Engineer: The target is a DUF4625 domain-containing protein from a Bacteroidota bacterium, possibly just one domain of it: MKKFIPLISILTIIAFSCAKDQKATIRFCDFISLNEPCIGESTEFPVKSKVWVLLKLNTPSNGETITGNLYALNGNKKVFIGAQDFKLDPGESYAIDYMVFNDRGEFMVEFINEEGNSLVKKRIKIL

The starting binder is a nanobody, numbered sequentially along its chain: DVQLQASGGGSVQAGGSLRLSCVASQNLPVYAFLGWYRQVPGSQRERVALIRLGKPSYAGSVEGRFTISRDNAKNSIYLQMNNLKPEDSAVYYCRAKADNEYWGQGTQVTVSS

Predicted complex (target, then binder):
């Protein structure tokens, strides 16, 4: 006499959550300093203020060019404003620049690799 | 949904020229990465040329011989291939990448000695 009790457990389904792994991070700052690299970190800034943008790669650069795209967000529409390229030397993990927004509203910054694939994106609100 | 239609392949003798065309079924964003890739059987698909915001870039093996261009009014990109060599023989695919990624069906280029 055999008893196959299956495991309930089954199942689990251990769901693998396919968590989306970000390959980089963006921080928006009032200032950048040697001892505290992102002072006044926020996602909301006054119009016409200088906003520092800090990109950190999770894996150091291999020398590829990274493109930063800026969009305005109007409801569900994404309106391209401009782009800037950054070339990091091999082994570097950071890129830093600043932006000044002349108009109030919601915007998105996106960093993209040489193949056009998104590394990271983050919204910013200008008051 | 965007569809890409590639054309212009064919057979040519070494030293000859061909012009590939790729037409998109809808407008593509101005910031899209557009380009040409090629593949021979048994190998990985390799990048040949890209254009983004008017800035072209090329694989080293084709630089100086190939020229990529974009015509926004016709939703098209082109690859002018000059001084063709037998090692340029491959299926050429166009690609468009912005929010989504689209591939053309490919067009065969054959360069004989």

Where do they meet?

Analyst: The target offers strand residues, including Thr67, Tyr71, Lys78, Phe80 and Asp85, and a loop running from Glu114 to Asn117. The binder uses all three CDR loops and part of its framework. Every structure and outcome here is computed, and none has been checked by experiment.

Engineer: In the binder's CDR3, Asp99 forms a salt bridge with target Lys78. Does Asp99Glu hurt or help?

Analyst: It is predicted to hurt, so Asp99 stays. The variant has no reliable pose. The charge is unchanged, which suggests that side-chain length matters here.

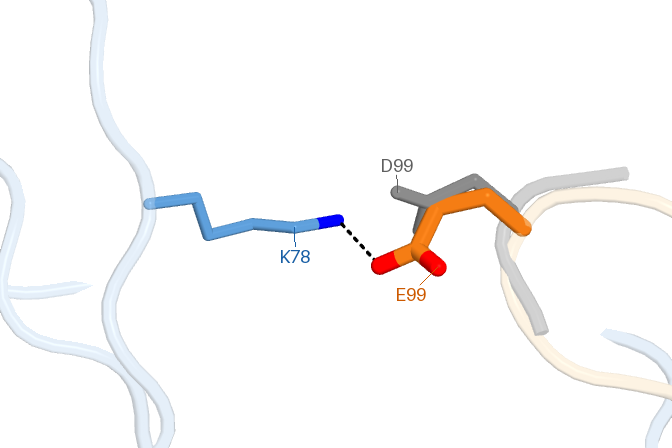
Asp99Glu beside target Lys78, with the old side chain gray, the new one orange and target residues blue. The close-ups each come from a single predicted structure, whose polar contacts are dashed; a bond that most other predictions lack is treated as absent in the text.

Engineer: Leu50, in CDR2, only grazes target Glu114. Does Leu50Arg make a better binder?

Analyst: No, it is predicted to be about the same, and Leu50 stays. Arginine could pair with the glutamate, but the pose is too uncertain to tell.

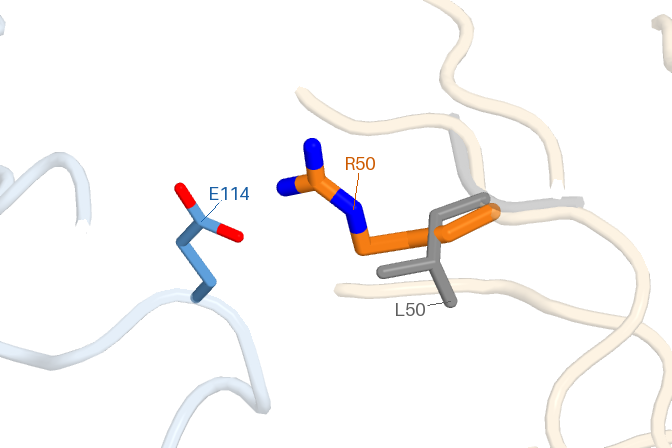
Leu50Arg beside target Glu114.

Engineer: Arg52, also in CDR2, rests against target Thr67 and pairs with target Asp85. Is binding stronger or weaker with Arg52His?

Analyst: Weaker, by prediction, with no dependable pose. Histidine is shorter and mostly uncharged, so it may give up the salt bridge without offering a good fit in return.

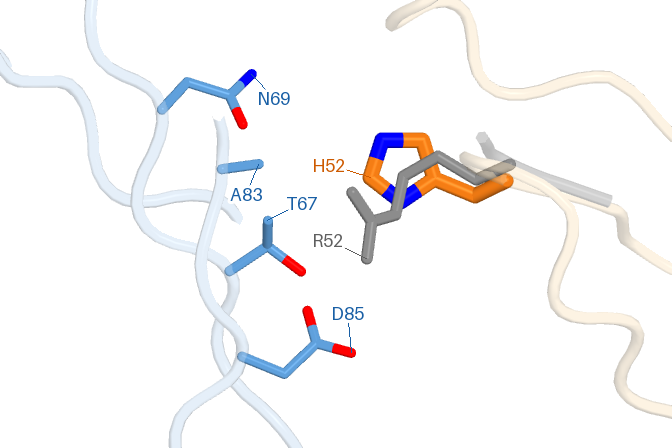
Arg52His with target Thr67, Asn69, Ala83 and Asp85.

Engineer: Tyr31, in CDR1, lies against target Tyr71 and Phe80. How does Tyr31Ile compare with the current lead, still the starting design?

Analyst: It is expected to underperform, and its placement is unclear. Isoleucine is hydrophobic but lacks the flat ring that probably suits these aromatic partners.

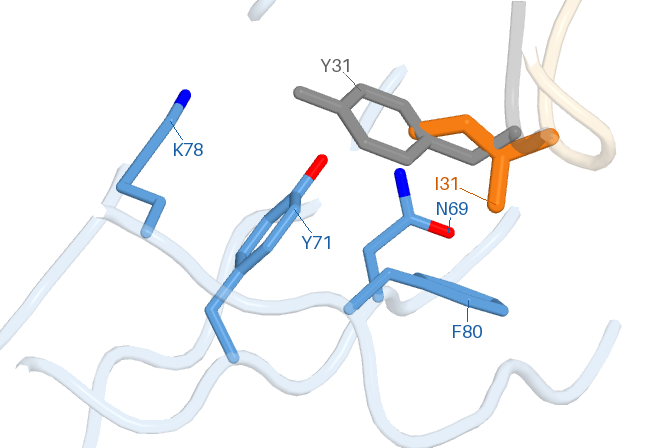
Tyr31Ile with target Asn69, Tyr71, Lys78 and Phe80.

Engineer: Phe33, in CDR1, covers target Ile112, Glu114, Glu115 and Gly116. Does Phe33Leu hurt or help?

Analyst: Neither, in the predictions, so it isn't kept. Leucine contacts only target Glu115. Binder Arg52 loses its salt bridge to target Asp85 and gains a hydrogen bond to the backbone of target Asn113. The ring's broad coverage seems dispensable.

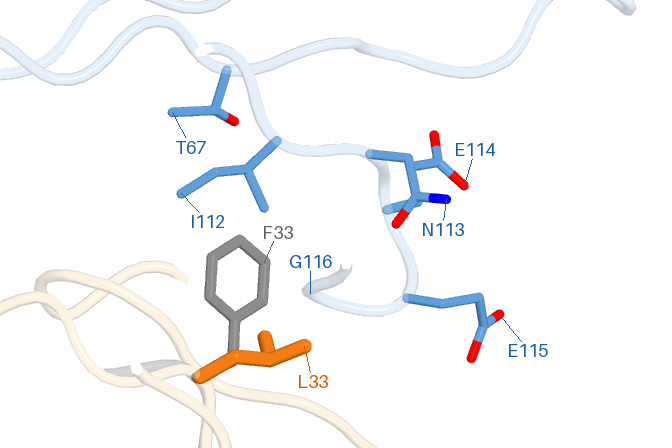
Phe33Leu with target Thr67 and Ile112 through Gly116.

Engineer: Back to Tyr31, against target Tyr71 and Phe80. Does Tyr31Leu improve the binder?

Analyst: No, it is predicted to be worse, without a trustworthy pose. A differently branched aliphatic side chain apparently cannot replace the ring either.

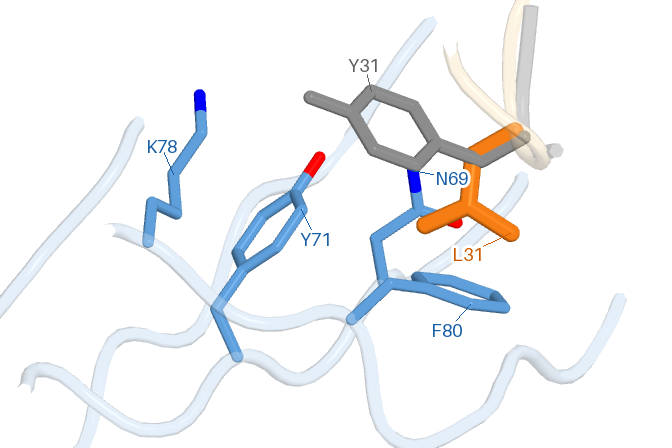
Tyr31Leu laid onto the earlier design's pose, with target Asn69, Tyr71, Lys78 and Phe80.

Engineer: Arg52 still contacts target Thr67 and Asp85. Stronger or weaker with Arg52Asn?

Analyst: Predicted binding is stronger, and this becomes the current lead. Asn52 just brushes target Thr67. Its position no longer bridges to target Asp85, and the binder's framework Arg47 loses a salt bridge to target Glu115. The contacts don't explain the gain, though a compact polar residue may fit better here.

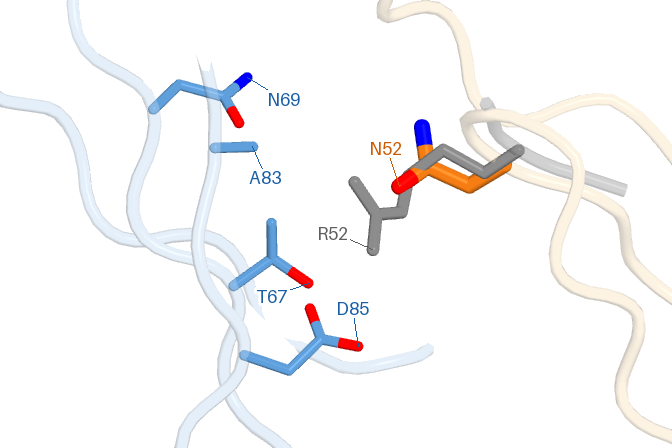
Arg52Asn with target Thr67, Asn69, Ala83 and Asp85.

Engineer: Given Asn52's light contact with target Thr67, how does Asn52Gln compare with the current lead?

Analyst: It is expected to underperform badly, and no convincing pose emerges. The amide is the same but sits one carbon farther out, which hints at limited room or demanding geometry.

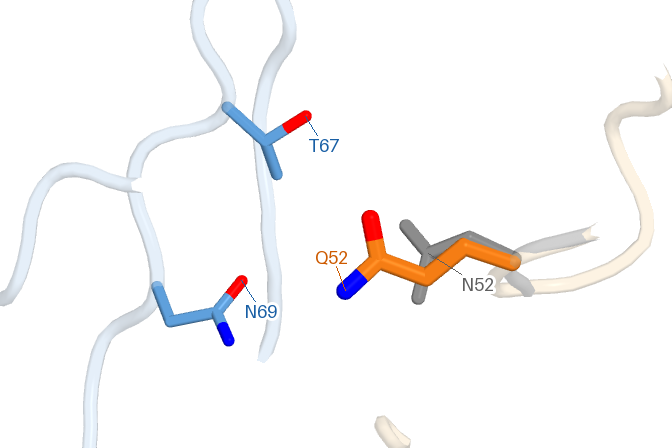
Asn52Gln laid onto the earlier design's pose, with target Thr67 and Asn69.

Engineer: This lead retains Tyr31 against target Tyr71 and Phe80. Does Tyr31Asn hurt or help?

Analyst: The prediction is that it hurts. The pose is uncertain, but a small amide presumably offers those rings too little nonpolar surface.

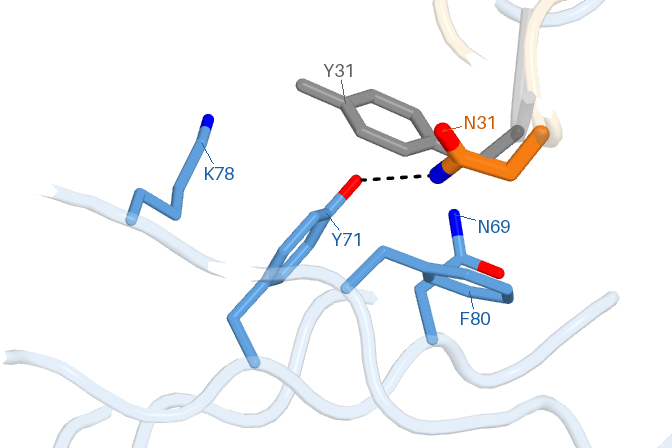
Tyr31Asn with target Asn69, Tyr71, Lys78 and Phe80.

Engineer: With Asn52 in place, does Tyr31Leu, at that same aromatic contact, make a better binder?

Analyst: No, a far worse one by prediction, again with no settled pose. The CDR2 edit doesn't appear to relieve the need for tyrosine.

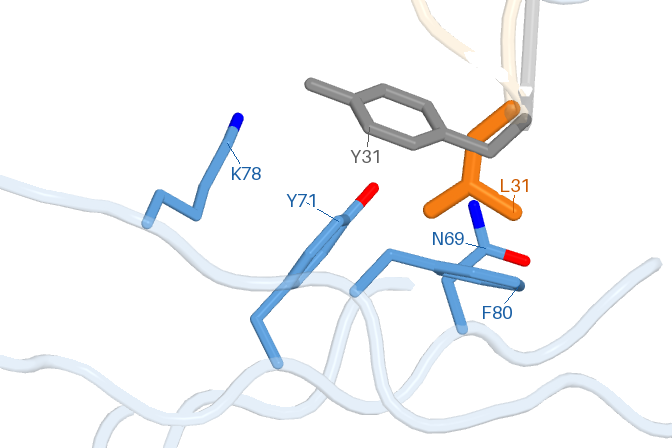
Tyr31Leu overlaid on the earlier design's pose, with target Asn69, Tyr71, Lys78 and Phe80.

Engineer: Phe33 still lies over target Ile112 and Glu114 through Gly116. Is Phe33Gln stronger or weaker?

Analyst: Much weaker in predicted binding, and it can't be placed reliably. Since leucine was tolerated, polarity is a likelier problem than losing the ring.

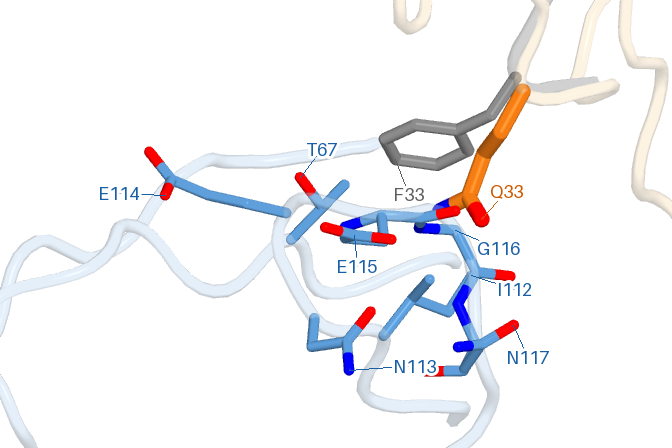
Phe33Gln laid onto the earlier design's pose, with target Thr67 and Ile112 through Asn117.

Engineer: Leu53, in CDR2, sits against target Phe80. How does Leu53Arg measure up?

Analyst: It is predicted to outperform the current lead and replaces it. Arg53 lies along target Ala83 and forms a salt bridge with target Asp85. It probably supplies the pairing that Arg52 once made, from a more suitable position.

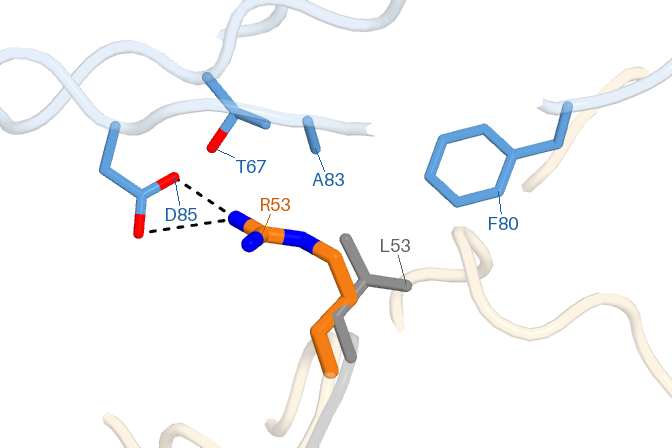
Leu53Arg with target Thr67, Phe80, Ala83 and Asp85.

Engineer: In this lead, Tyr31 still meets target Tyr71 and Phe80. Does Tyr31Val hurt or help?

Analyst: It is expected to hurt. Valine keeps contact with target Phe80 but loses Tyr71. Tyrosine's ability to span both may be why every replacement tried falls short.

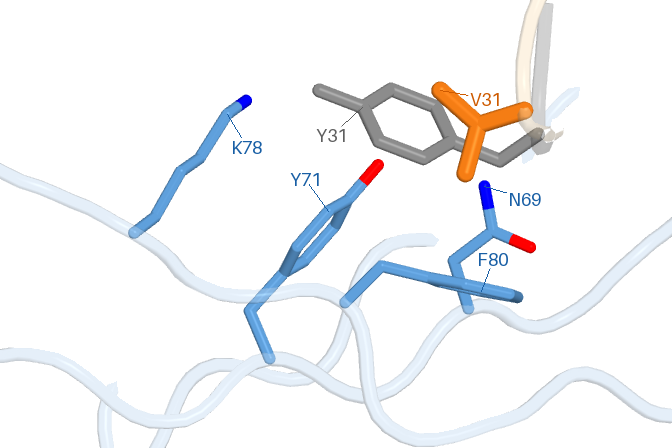
Tyr31Val with target Asn69, Tyr71, Lys78 and Phe80.

Engineer: Asn52 makes only glancing contact with target Thr67. Does reverting it with Asn52Arg give a better binder?

Analyst: No, a much worse one in the predictions. Arg52 does regain its salt bridge to target Asp85, and binder Lys97 settles against target Gly116. But Arg52 and Arg53 are now neighbors in the binder, and may crowd or repel each other near the same aspartate.

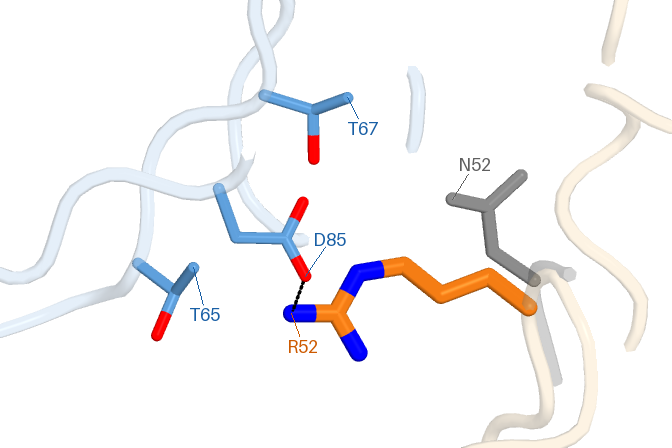
Asn52Arg with target Thr65, Thr67 and Asp85.

Engineer: Lys97, in CDR3, skims target Gly116 and Asn117. Stronger or weaker with Lys97Asn?

Analyst: Weaker, as modeled, even though Asn97 hydrogen bonds to target Asn117 and the backbone of Gly116. Those contacts don't account for the drop. Lysine's positive charge may be useful near this acidic loop.

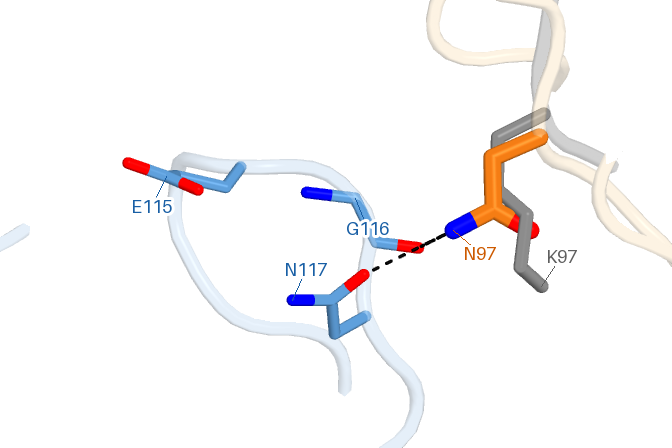
Lys97Asn with target Glu115, Gly116 and Asn117.

Engineer: And how does Lys97Leu, replacing the same light contact with target Gly116 and Asn117, compare?

Analyst: It is predicted to fall far behind the current lead. Leucine fits closely against both residues, but it also removes the charge and puts a nonpolar group on a polar surface, which may explain the larger loss.

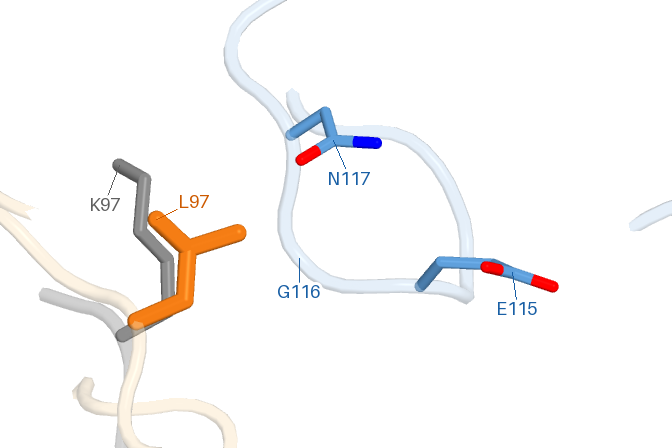
Lys97Leu with target Glu115, Gly116 and Asn117.

Engineer: Phe33 continues to cover target Ile112, Glu114, Glu115 and Gly116. Does Phe33Val hurt or help?

Analyst: It is predicted to help, and becomes the current lead. Valine contacts just target Glu115 and Gly116. In the binder's framework, Tyr37 gains a hydrogen bond to target Glu115, and Arg47 gains salt bridges to target Glu64 and Glu114. A smaller nonpolar side chain may let the loop settle against the framework, with leucine perhaps still too bulky for that.

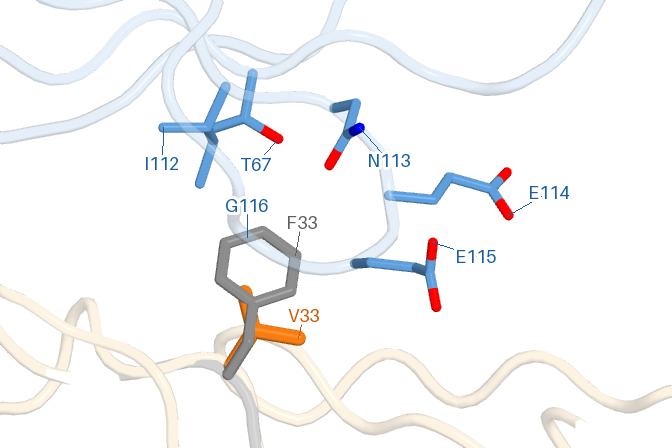
Phe33Val with target Thr67 and Ile112 through Gly116.

Engineer: With Val33 against target Glu115 and Gly116, does Val33His make a better binder?

Analyst: No, a far worse one is predicted. Histidine contacts target Ile112 and Glu114 through Gly116, and hydrogen bonds to the backbone of Glu114 and Gly116. However, binder Tyr37 loses its hydrogen bond to target Glu115. As with glutamine, a larger polar residue seems to suit this spot poorly, despite the extra contacts.

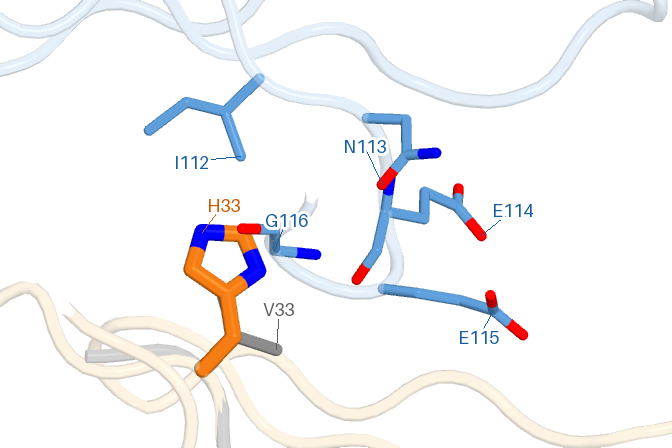
Val33His with target Ile112 through Gly116.

Engineer: Leu50 now rests against target Glu114 and Glu115. Is Leu50Arg stronger or weaker here?

Analyst: Far weaker in predicted binding, so Leu50 stays. Arginine lies against target Glu114, forms a salt bridge with it and hydrogen bonds to its backbone, but no longer contacts Glu115. This edit was neutral when leucine hardly reached the loop. Now it may disrupt a close fit, and binder Arg47 already pairs with that glutamate in the lead.

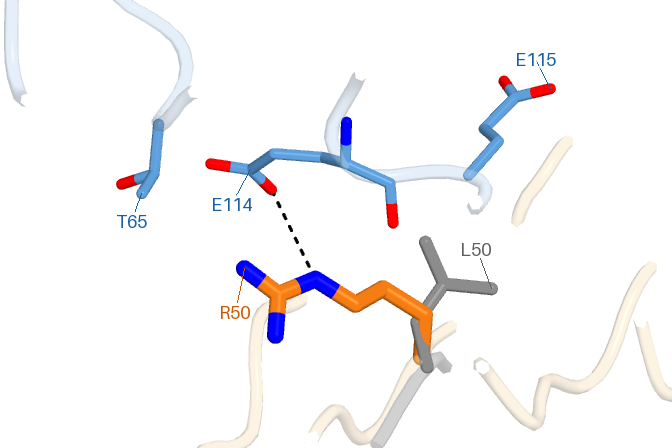
Leu50Arg with target Thr65, Glu114 and Glu115.

Engineer: Which design comes out best overall?

Analyst: Phe33Val+Arg52Asn+Leu53Arg, which is predicted to bind far better than the start and has a confidently modeled interface. Its sequence is: DVQLQASGGGSVQAGGSLRLSCVASQNLPVYAVLGWYRQVPGSQRERVALINRGKPSYAGSVEGRFTISRDNAKNSIYLQMNNLKPEDSAVYYCRAKADNEYWGQGTQVTVSS

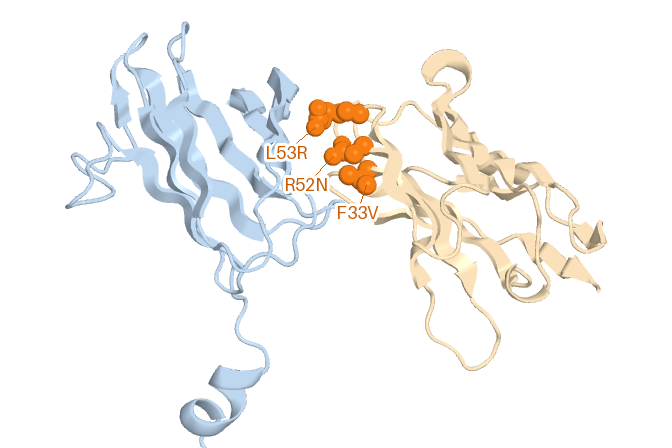
The final complex, with the target pale blue, the binder pale orange and side chains that differ from the start as orange spheres.

Engineer: What does this target want from a binder?

Analyst: At target Tyr71 and Phe80, the predictions favor the aromatic ring of binder Tyr31, with Val30 also against Phe80. Target Lys78 prefers the short acidic Asp99 to glutamate. Target Asp85 pairs with binder Arg53 and Lys55, while position 52 does best as a compact asparagine, which hydrogen bonds to target Thr67 in the final model.

At the target's acidic loop, they favor a small nonpolar Val33 and a nonpolar Leu50, surrounded by the binder's Tyr37, Arg47, Arg95 and Lys97, which supply hydrogen bonds and positive charge.

They disfavor aliphatic or small polar residues at binder position 31, glutamine or histidine at 33, longer side chains at 52, neutral replacements at 97, and arginine at 50 once the loop fits closely. An added hydrogen bond or salt bridge is not enough by itself, since several variants gain one and are still predicted to bind worse.